Editing a minibinder for an Armatimonas sensory transduction regulator

The target, a sensory transduction regulator from Armatimonas (possibly one domain of it): MLTPFLPALAALALCVAPPQADDATKARLKSALDATSLRYELSQSGLSFALLFDHPNNRQQKIFVTIAPGKPGGLVTHTIYTTVWVNKDTPPDEATIRKVFTQSKKLGEFYLFKDTKGVWALRFGVHFDATGLKETSEKGDTLSTTLKDLIYFVNAVGEETDKLLNGEKDIRG

The starting minibinder, 77 residues long: MRHFTFNLPRAEDRSDLLAFLRRRGFTDVRLVRLEGAPDDDGRPTFRLIPLDDDPDLYADAFQAVVDWYIARDRRRR

Predicted starting complex, target first:
Amino acid sequence: MLTPFLPALAALALCVAPPQADDATKARLKSALDATSLRYELSQSGLSFALLFDHPNNRQQKIFVTIAPGKPGGLVTHTIYTTVWVNKDTPPDEATIRKVFTQSKKLGEFYLFKDTKGVWALRFGVHFDATGLKETSEKGDTLSTTLKDLIYFVNAVGEETDKLLNGEKDIRG
Amino acid sequence: MRHFTFNLPRAEDRSDLLAFLRRRGFTDVRLVRLEGAPDDDGRPTFRLIPLDDDPDLYADAFQAVVDWYIARDRRRR
């Protein structure tokens, strides 16, 4: 039922008070995402923006951009990530872990998550420092152009890694 | 230099995990908290940084983290 998926998030909101995204950081990130012309939504938790990419054979890849919490000293670091493997009850086995270590990526890292419901996940993500990026686009790297490039990069690596870890068969999102 | 990232249930679990890793022979590793990389569950995120760039050591350390996690969950049930 649709209630079981939503009550877990609602129960977290009622039983556990997750951190709130910093409003100024959220607004800056939202403005940068708007400038990319990519479609996105705020995640259910409110802690990230979510983008959905279609791939051949009815495959889909969801990309999250975290809204960094405010930090002392003004450093703003966002994470752009996607899930490449998931299992409800079983951690990744040694063969699966070693497959991620054989990959050589220019940027980013694979990381392990276990959520409060006991679900295991492997994710791929890039951390990027937005603190010094300018808003102007005409002279080189800007927050918006960097964000768009990294979203595309994470999407591409995510699709490739998902196929490697979960087989080459089509997987409906 | 290779490293890998994972969440912990609580920030306080860092010291217990580090002690566990050291008992398994991973004496030259650091656990660094990543303050700017939250997950949707709000769990703290850490990076394991081994001093040795041996791929087998990385895989073994990763497995030890998984083993610790399983044992911790068993103790708290």

The binder's first strand pairs with the target strand around Leu112, between the target's Glu109 and Lys114. Its second helix lies against the target's Ile97, Arg98 and Phe101 and reaches Trp120. All structures here are modeled, so every effect on binding is a prediction, not a measurement. Each design edits the baseline, the best design so far, and is compared with it.

What does R47L do in the binder's third strand, where Arg47 forms a salt bridge with the target's Glu109?

Prediction: Binding is far less likely, by the model, which finds no reliable pose. Leucine cannot pair with a carboxylate, so the lost charge probably matters. Arg47 stays.

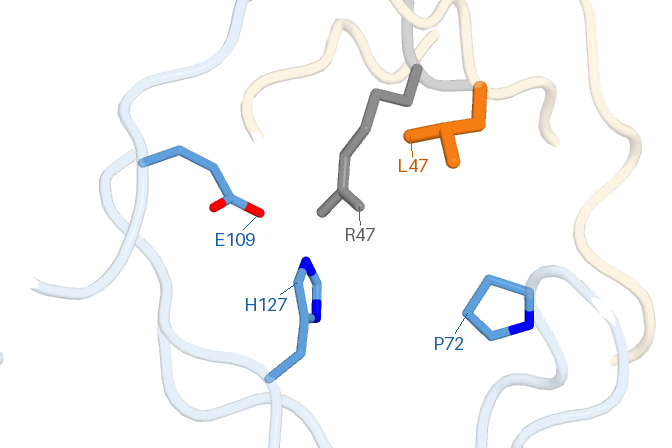
R47L, with the old side chain gray, the new one orange, and the target's Pro72, Glu109 and His127 blue. Dashes in these pictures mark polar contacts in a single prediction; some don't hold up in repeat predictions, and the text doesn't count them.

How does F6A fare, given that the binder's first-strand Phe6 rests on the target's Leu112?

Prediction: It is expected to hurt and is dropped. Alanine only grazes Leu112, and hydrogen bonds to the target backbone at Lys114 and Thr116 disappear. The ring may steady this whole stretch.

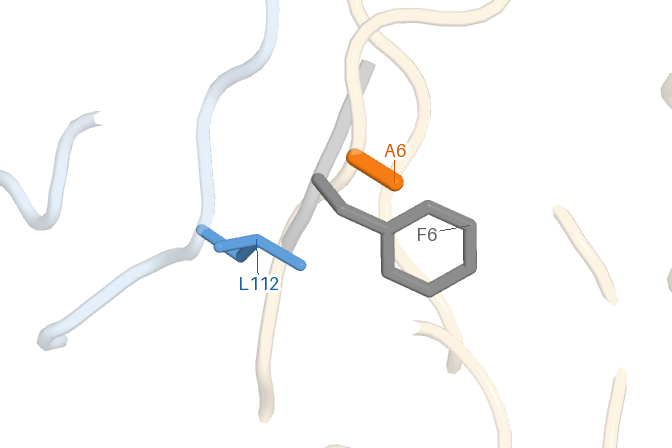
F6A beside the target's Leu112.

What about N7D? The binder's Asn7 pairs backbones with the target's Leu112, touches Phe113 and hydrogen-bonds to the Lys114 backbone.

Prediction: Predicted binding is sharply reduced, with no dependable complex, so Asn7 remains. Aspartate has a similar shape but adds charge and lacks the amide's hydrogen-bond donor, which this site may need.

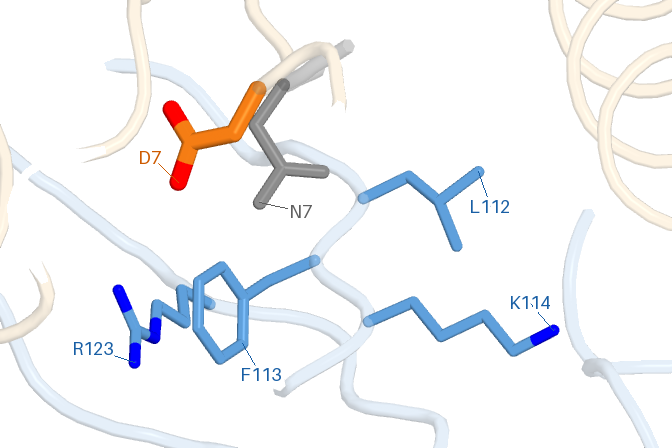
N7D with the target's Leu112, Phe113, Lys114 and Arg123.

What if F6Y adds a hydroxyl to the binder ring that meets the target's Leu112?

Prediction: This is computed to be strongly unfavorable, and Phe6 is kept. No trustworthy pose emerges; perhaps the hydroxyl is too bulky or polar for this hydrophobic spot.

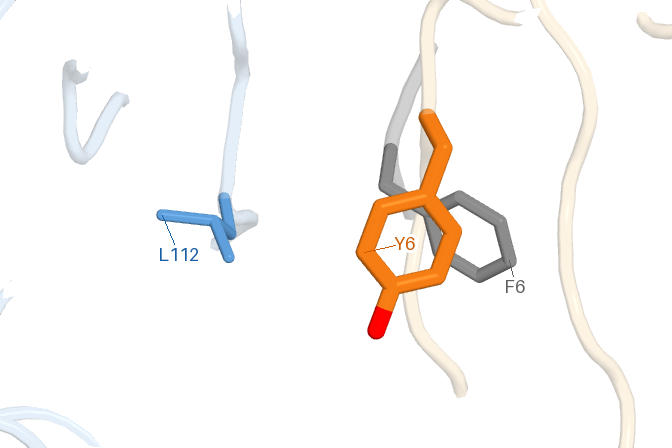
F6Y next to the target's Leu112.

What happens with Y69F in the binder's second helix, where Tyr69 lies against the target's Lys114 and Trp120?

Prediction: Predicted binding is essentially unchanged, and the baseline stands. Phenylalanine keeps both partners, suggesting the hydroxyl adds little here. Elsewhere, the binder's Asp41 loses a hydrogen bond and its Tyr58 leaves the target's Phe101.

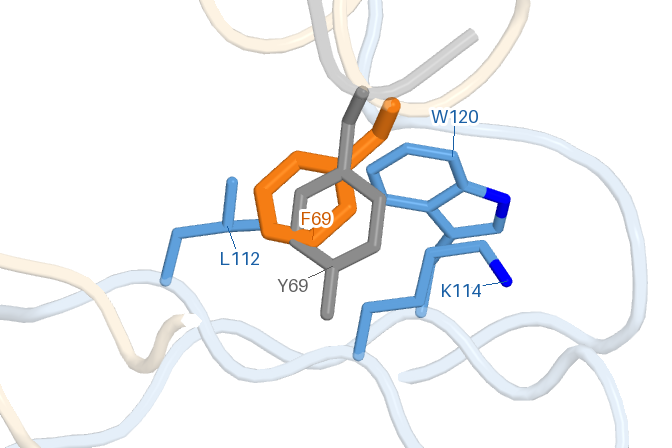
Y69F with the target's Leu112, Lys114 and Trp120.

How does Y58A affect the same helix, where the binder's Tyr58 leans on the target's Phe101?

Prediction: It is predicted to boost binding and becomes the baseline. Ala58 still touches Phe101, now joined by the binder's Ala59. The binder's Phe62 reaches the target's Leu122, and its Thr5 pairs backbones with the target's Phe110. A smaller side chain may let both helix and strand settle closer.

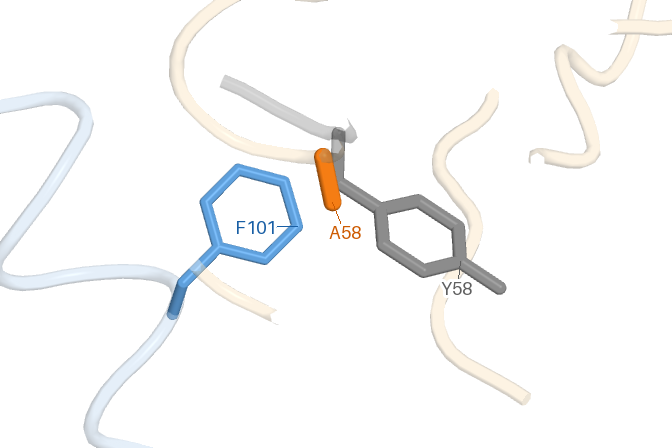
Y58A beside the target's Phe101.

What follows from V66Y, at a binder helix position that contacts the target's Pro91?

Prediction: The design is less likely to bind, by the model, so Val66 stays. Tyrosine hydrogen-bonds to the target's Pro92 backbone and touches Ile97, but the binder shifts, losing the new strand pairing, its Ala58 contact and its Asp56 salt bridge to the target's Arg98. The bulk apparently costs more than it gains.

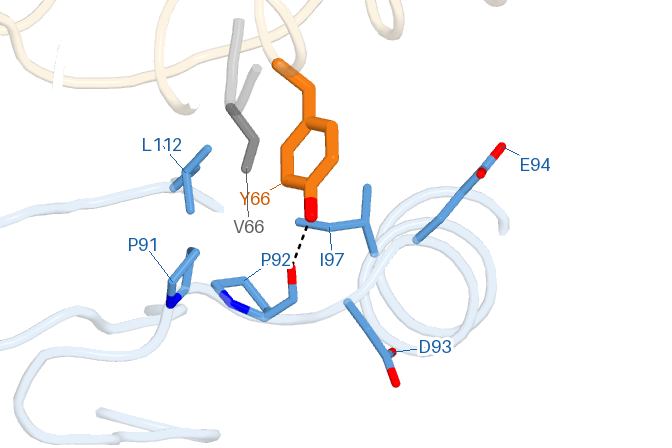
V66Y among target residues including Pro91, Pro92 and Ile97.

What does N7Q do by lengthening the binder amide that meets the target's Phe113 and Lys114 backbone?

Prediction: It is predicted to diminish binding greatly and is discarded. The model cannot place the binder with confidence. Taken with N7D, this suggests that both reach and amide chemistry matter.

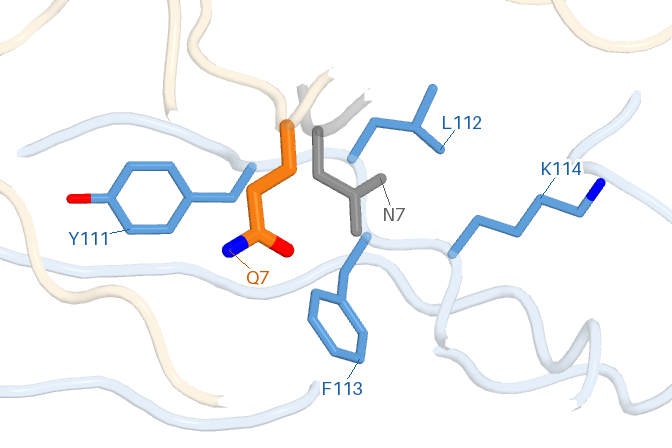
N7Q along the target's Tyr111, Leu112, Phe113 and Lys114.

And F6R, which puts a charge where the binder's Phe6 touches the target's Leu112?

Prediction: Predicted binding is greatly reduced, without a convincing pose, and Phe6 remains. Alanine, tyrosine and arginine together point to a need for a sizable, wholly nonpolar side chain.

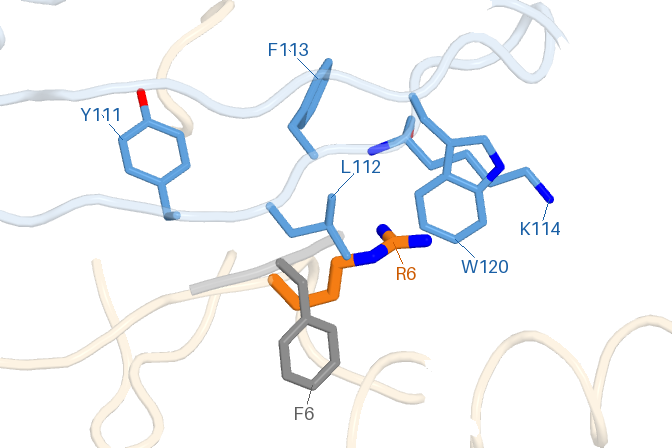
F6R near target residues including Leu112 and Trp120.

How does Y69F behave on the baseline carrying Y58A, where the binder's Tyr69 still meets the target's Lys114 and Trp120?

Prediction: Here it is expected to hurt badly and is left out. The ring keeps its partners, but the binder's Thr5 loses its pairing with the target's Phe110, and its Asp41 leaves the target's Asp115. These changes do not readily explain so large a drop. An edit's effect can evidently depend on its background.

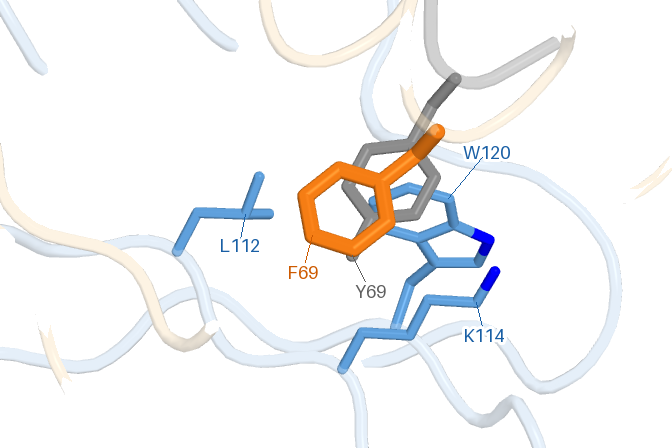
Y69F shown against the target's Leu112, Lys114 and Trp120.

What comes of H3S in the binder's opening loop, where His3 now rests against the target's Glu109?

Prediction: The edit is computed to be favorable and joins the baseline. Ser3 hydrogen-bonds to Glu109, as histidine does in the starting design. A small hydroxyl may fit the carboxylate more easily in this arrangement.

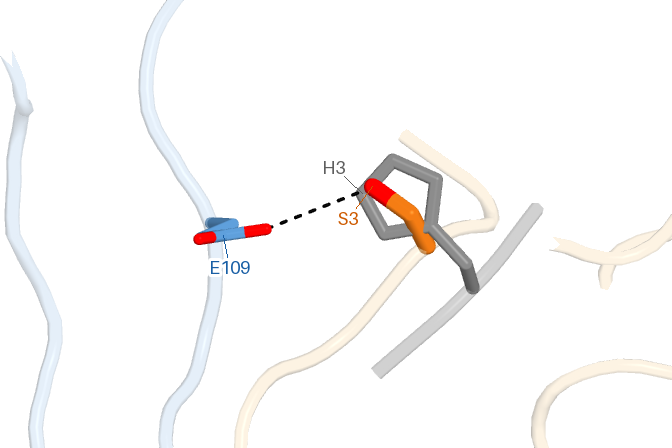
H3S beside the target's Glu109.

What about F62M, where the binder's helical Phe62 sits among the target's Ile97, Phe101, Leu112 and Leu122?

Prediction: Predicted binding is improved, and the edit is carried forward. Methionine keeps all those partners, while the binder's Pro55 reaches the target's Phe101 and its Gln63 hydrogen-bonds to the target's Glu94 backbone. A flexible hydrophobe may seat the helix better, even though the binder's Asp60 nears the like-charged Glu94.

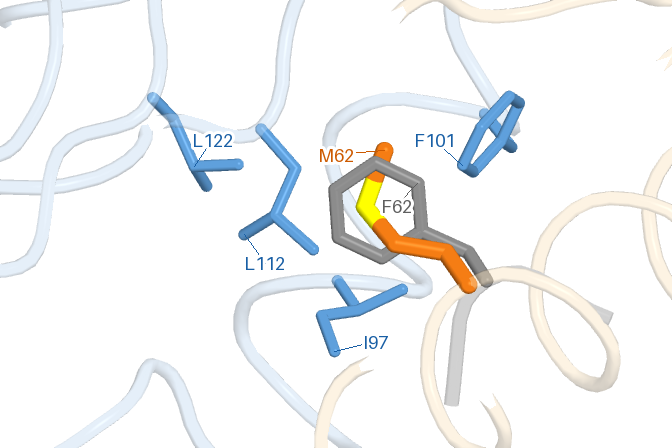
F62M amid the target's Ile97, Phe101, Leu112 and Leu122.

What if Y69M replaces the binder ring facing the target's Lys114 and Trp120?

Prediction: The design is about as likely to bind, by the model, so the baseline holds. Met69 touches the target's Leu112 and Trp120, and the binder's Ile70 also meets Trp120, while its Asp39 leaves the target's Phe113. Gains and losses may cancel.

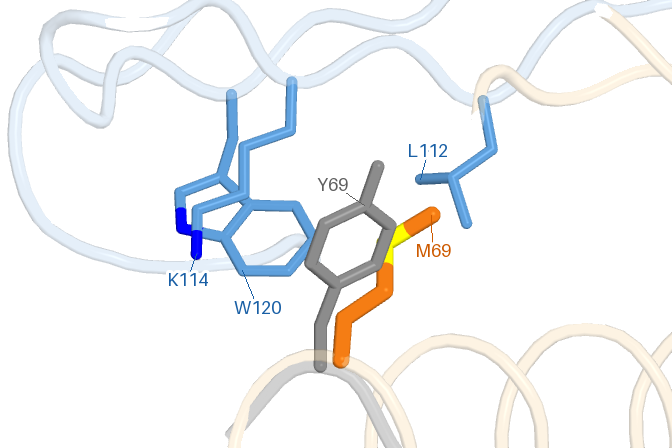
Y69M with the target's Leu112, Lys114 and Trp120.

How does D39E play out in the binder loop where Asp39 touches the target's Phe113?

Prediction: It is computed to be roughly neutral and is not adopted. The pose shifts, with Glu39 hydrogen-bonding to the target's Ser43, Ser45 and Ser48. The binder's Pro38 trades the target's Thr79 and Tyr81 for Leu47, so the loop seems to exchange one set of contacts for a comparable one.

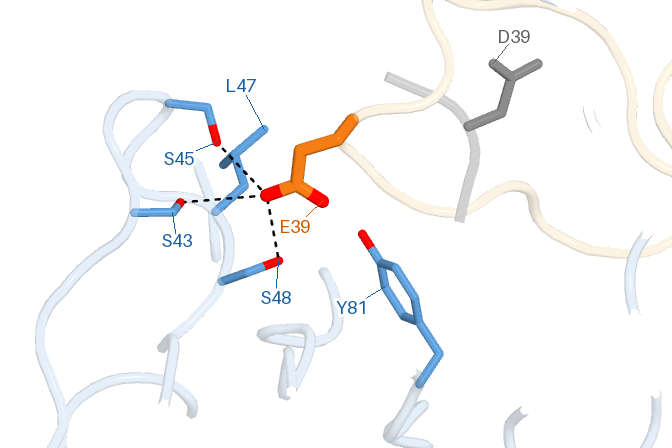
D39E, with the old binder laid onto the new pose, near the target's Ser43, Ser45, Leu47, Ser48 and Tyr81.

What does Y69I do, putting a branched chain where the binder's Tyr69 contacts the target's Lys114 and Trp120?

Prediction: Expected binding hardly moves, and Tyr69 stays. Isoleucine retains both partners, and the binder's Ile70 gains contact with Trp120. On this baseline, an aromatic ring appears unnecessary.

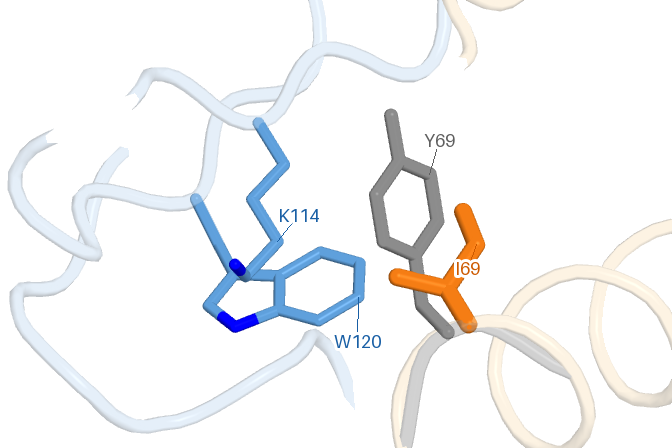
Y69I beside the target's Lys114 and Trp120.

How does P55R fare in the binder's second helix, where Pro55 touches the target's Phe101?

Prediction: Predicted binding is about unchanged, leaving the baseline in place. Arginine also lies against Phe101, which may be all this position needs to do, while the binder's Asp39 loses contact with the target's Phe113.

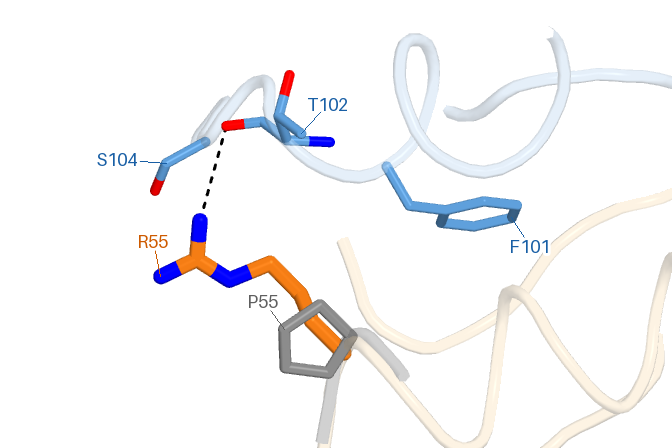
P55R with the target's Phe101, Thr102 and Ser104.

The best design overall carries H3S+Y58A+F62M and is far more likely to bind than the start, by the model: MRSFTFNLPRAEDRSDLLAFLRRRGFTDVRLVRLEGAPDDDGRPTFRLIPLDDDPDLAADAMQAVVDWYIARDRRRR

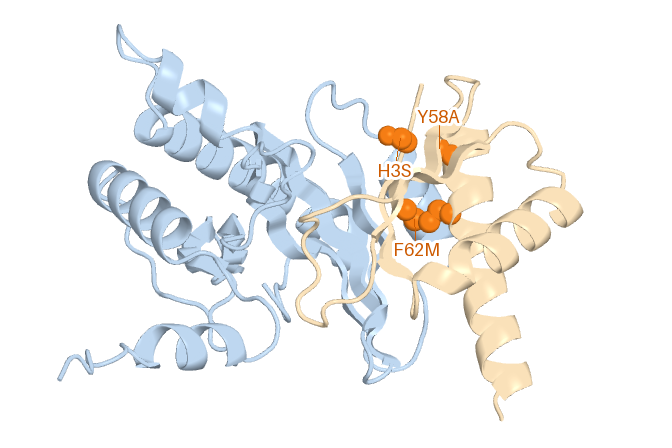
The final complex, with the target pale blue, the binder pale orange and the side chains changed by H3S+Y58A+F62M as orange spheres.

What does this target want from a binder? The predictions favor a strand that pairs with the target's Phe110 and Leu112, with phenylalanine at binder position 6 and asparagine at 7. They also favor polar partners for the target's Glu109, supplied by the binder's positive Arg47 and small Ser3.

On the binder's helix, they favor a small residue at 58 against the target's Phe101, a flexible hydrophobe at 62 and compact valine at 66. Salt bridges to the target's Arg98 and Lys114 accompany this packing, though no edit tests them directly. Binder positions 39, 55 and 69 tolerate some change, although phenylalanine at 69 ranges from neutral to strongly unfavorable with the background.

The predictions argue against replacing the binder's Arg47 with a hydrophobe, shrinking Phe6 or making it polar, charging or lengthening Asn7, and crowding position 66.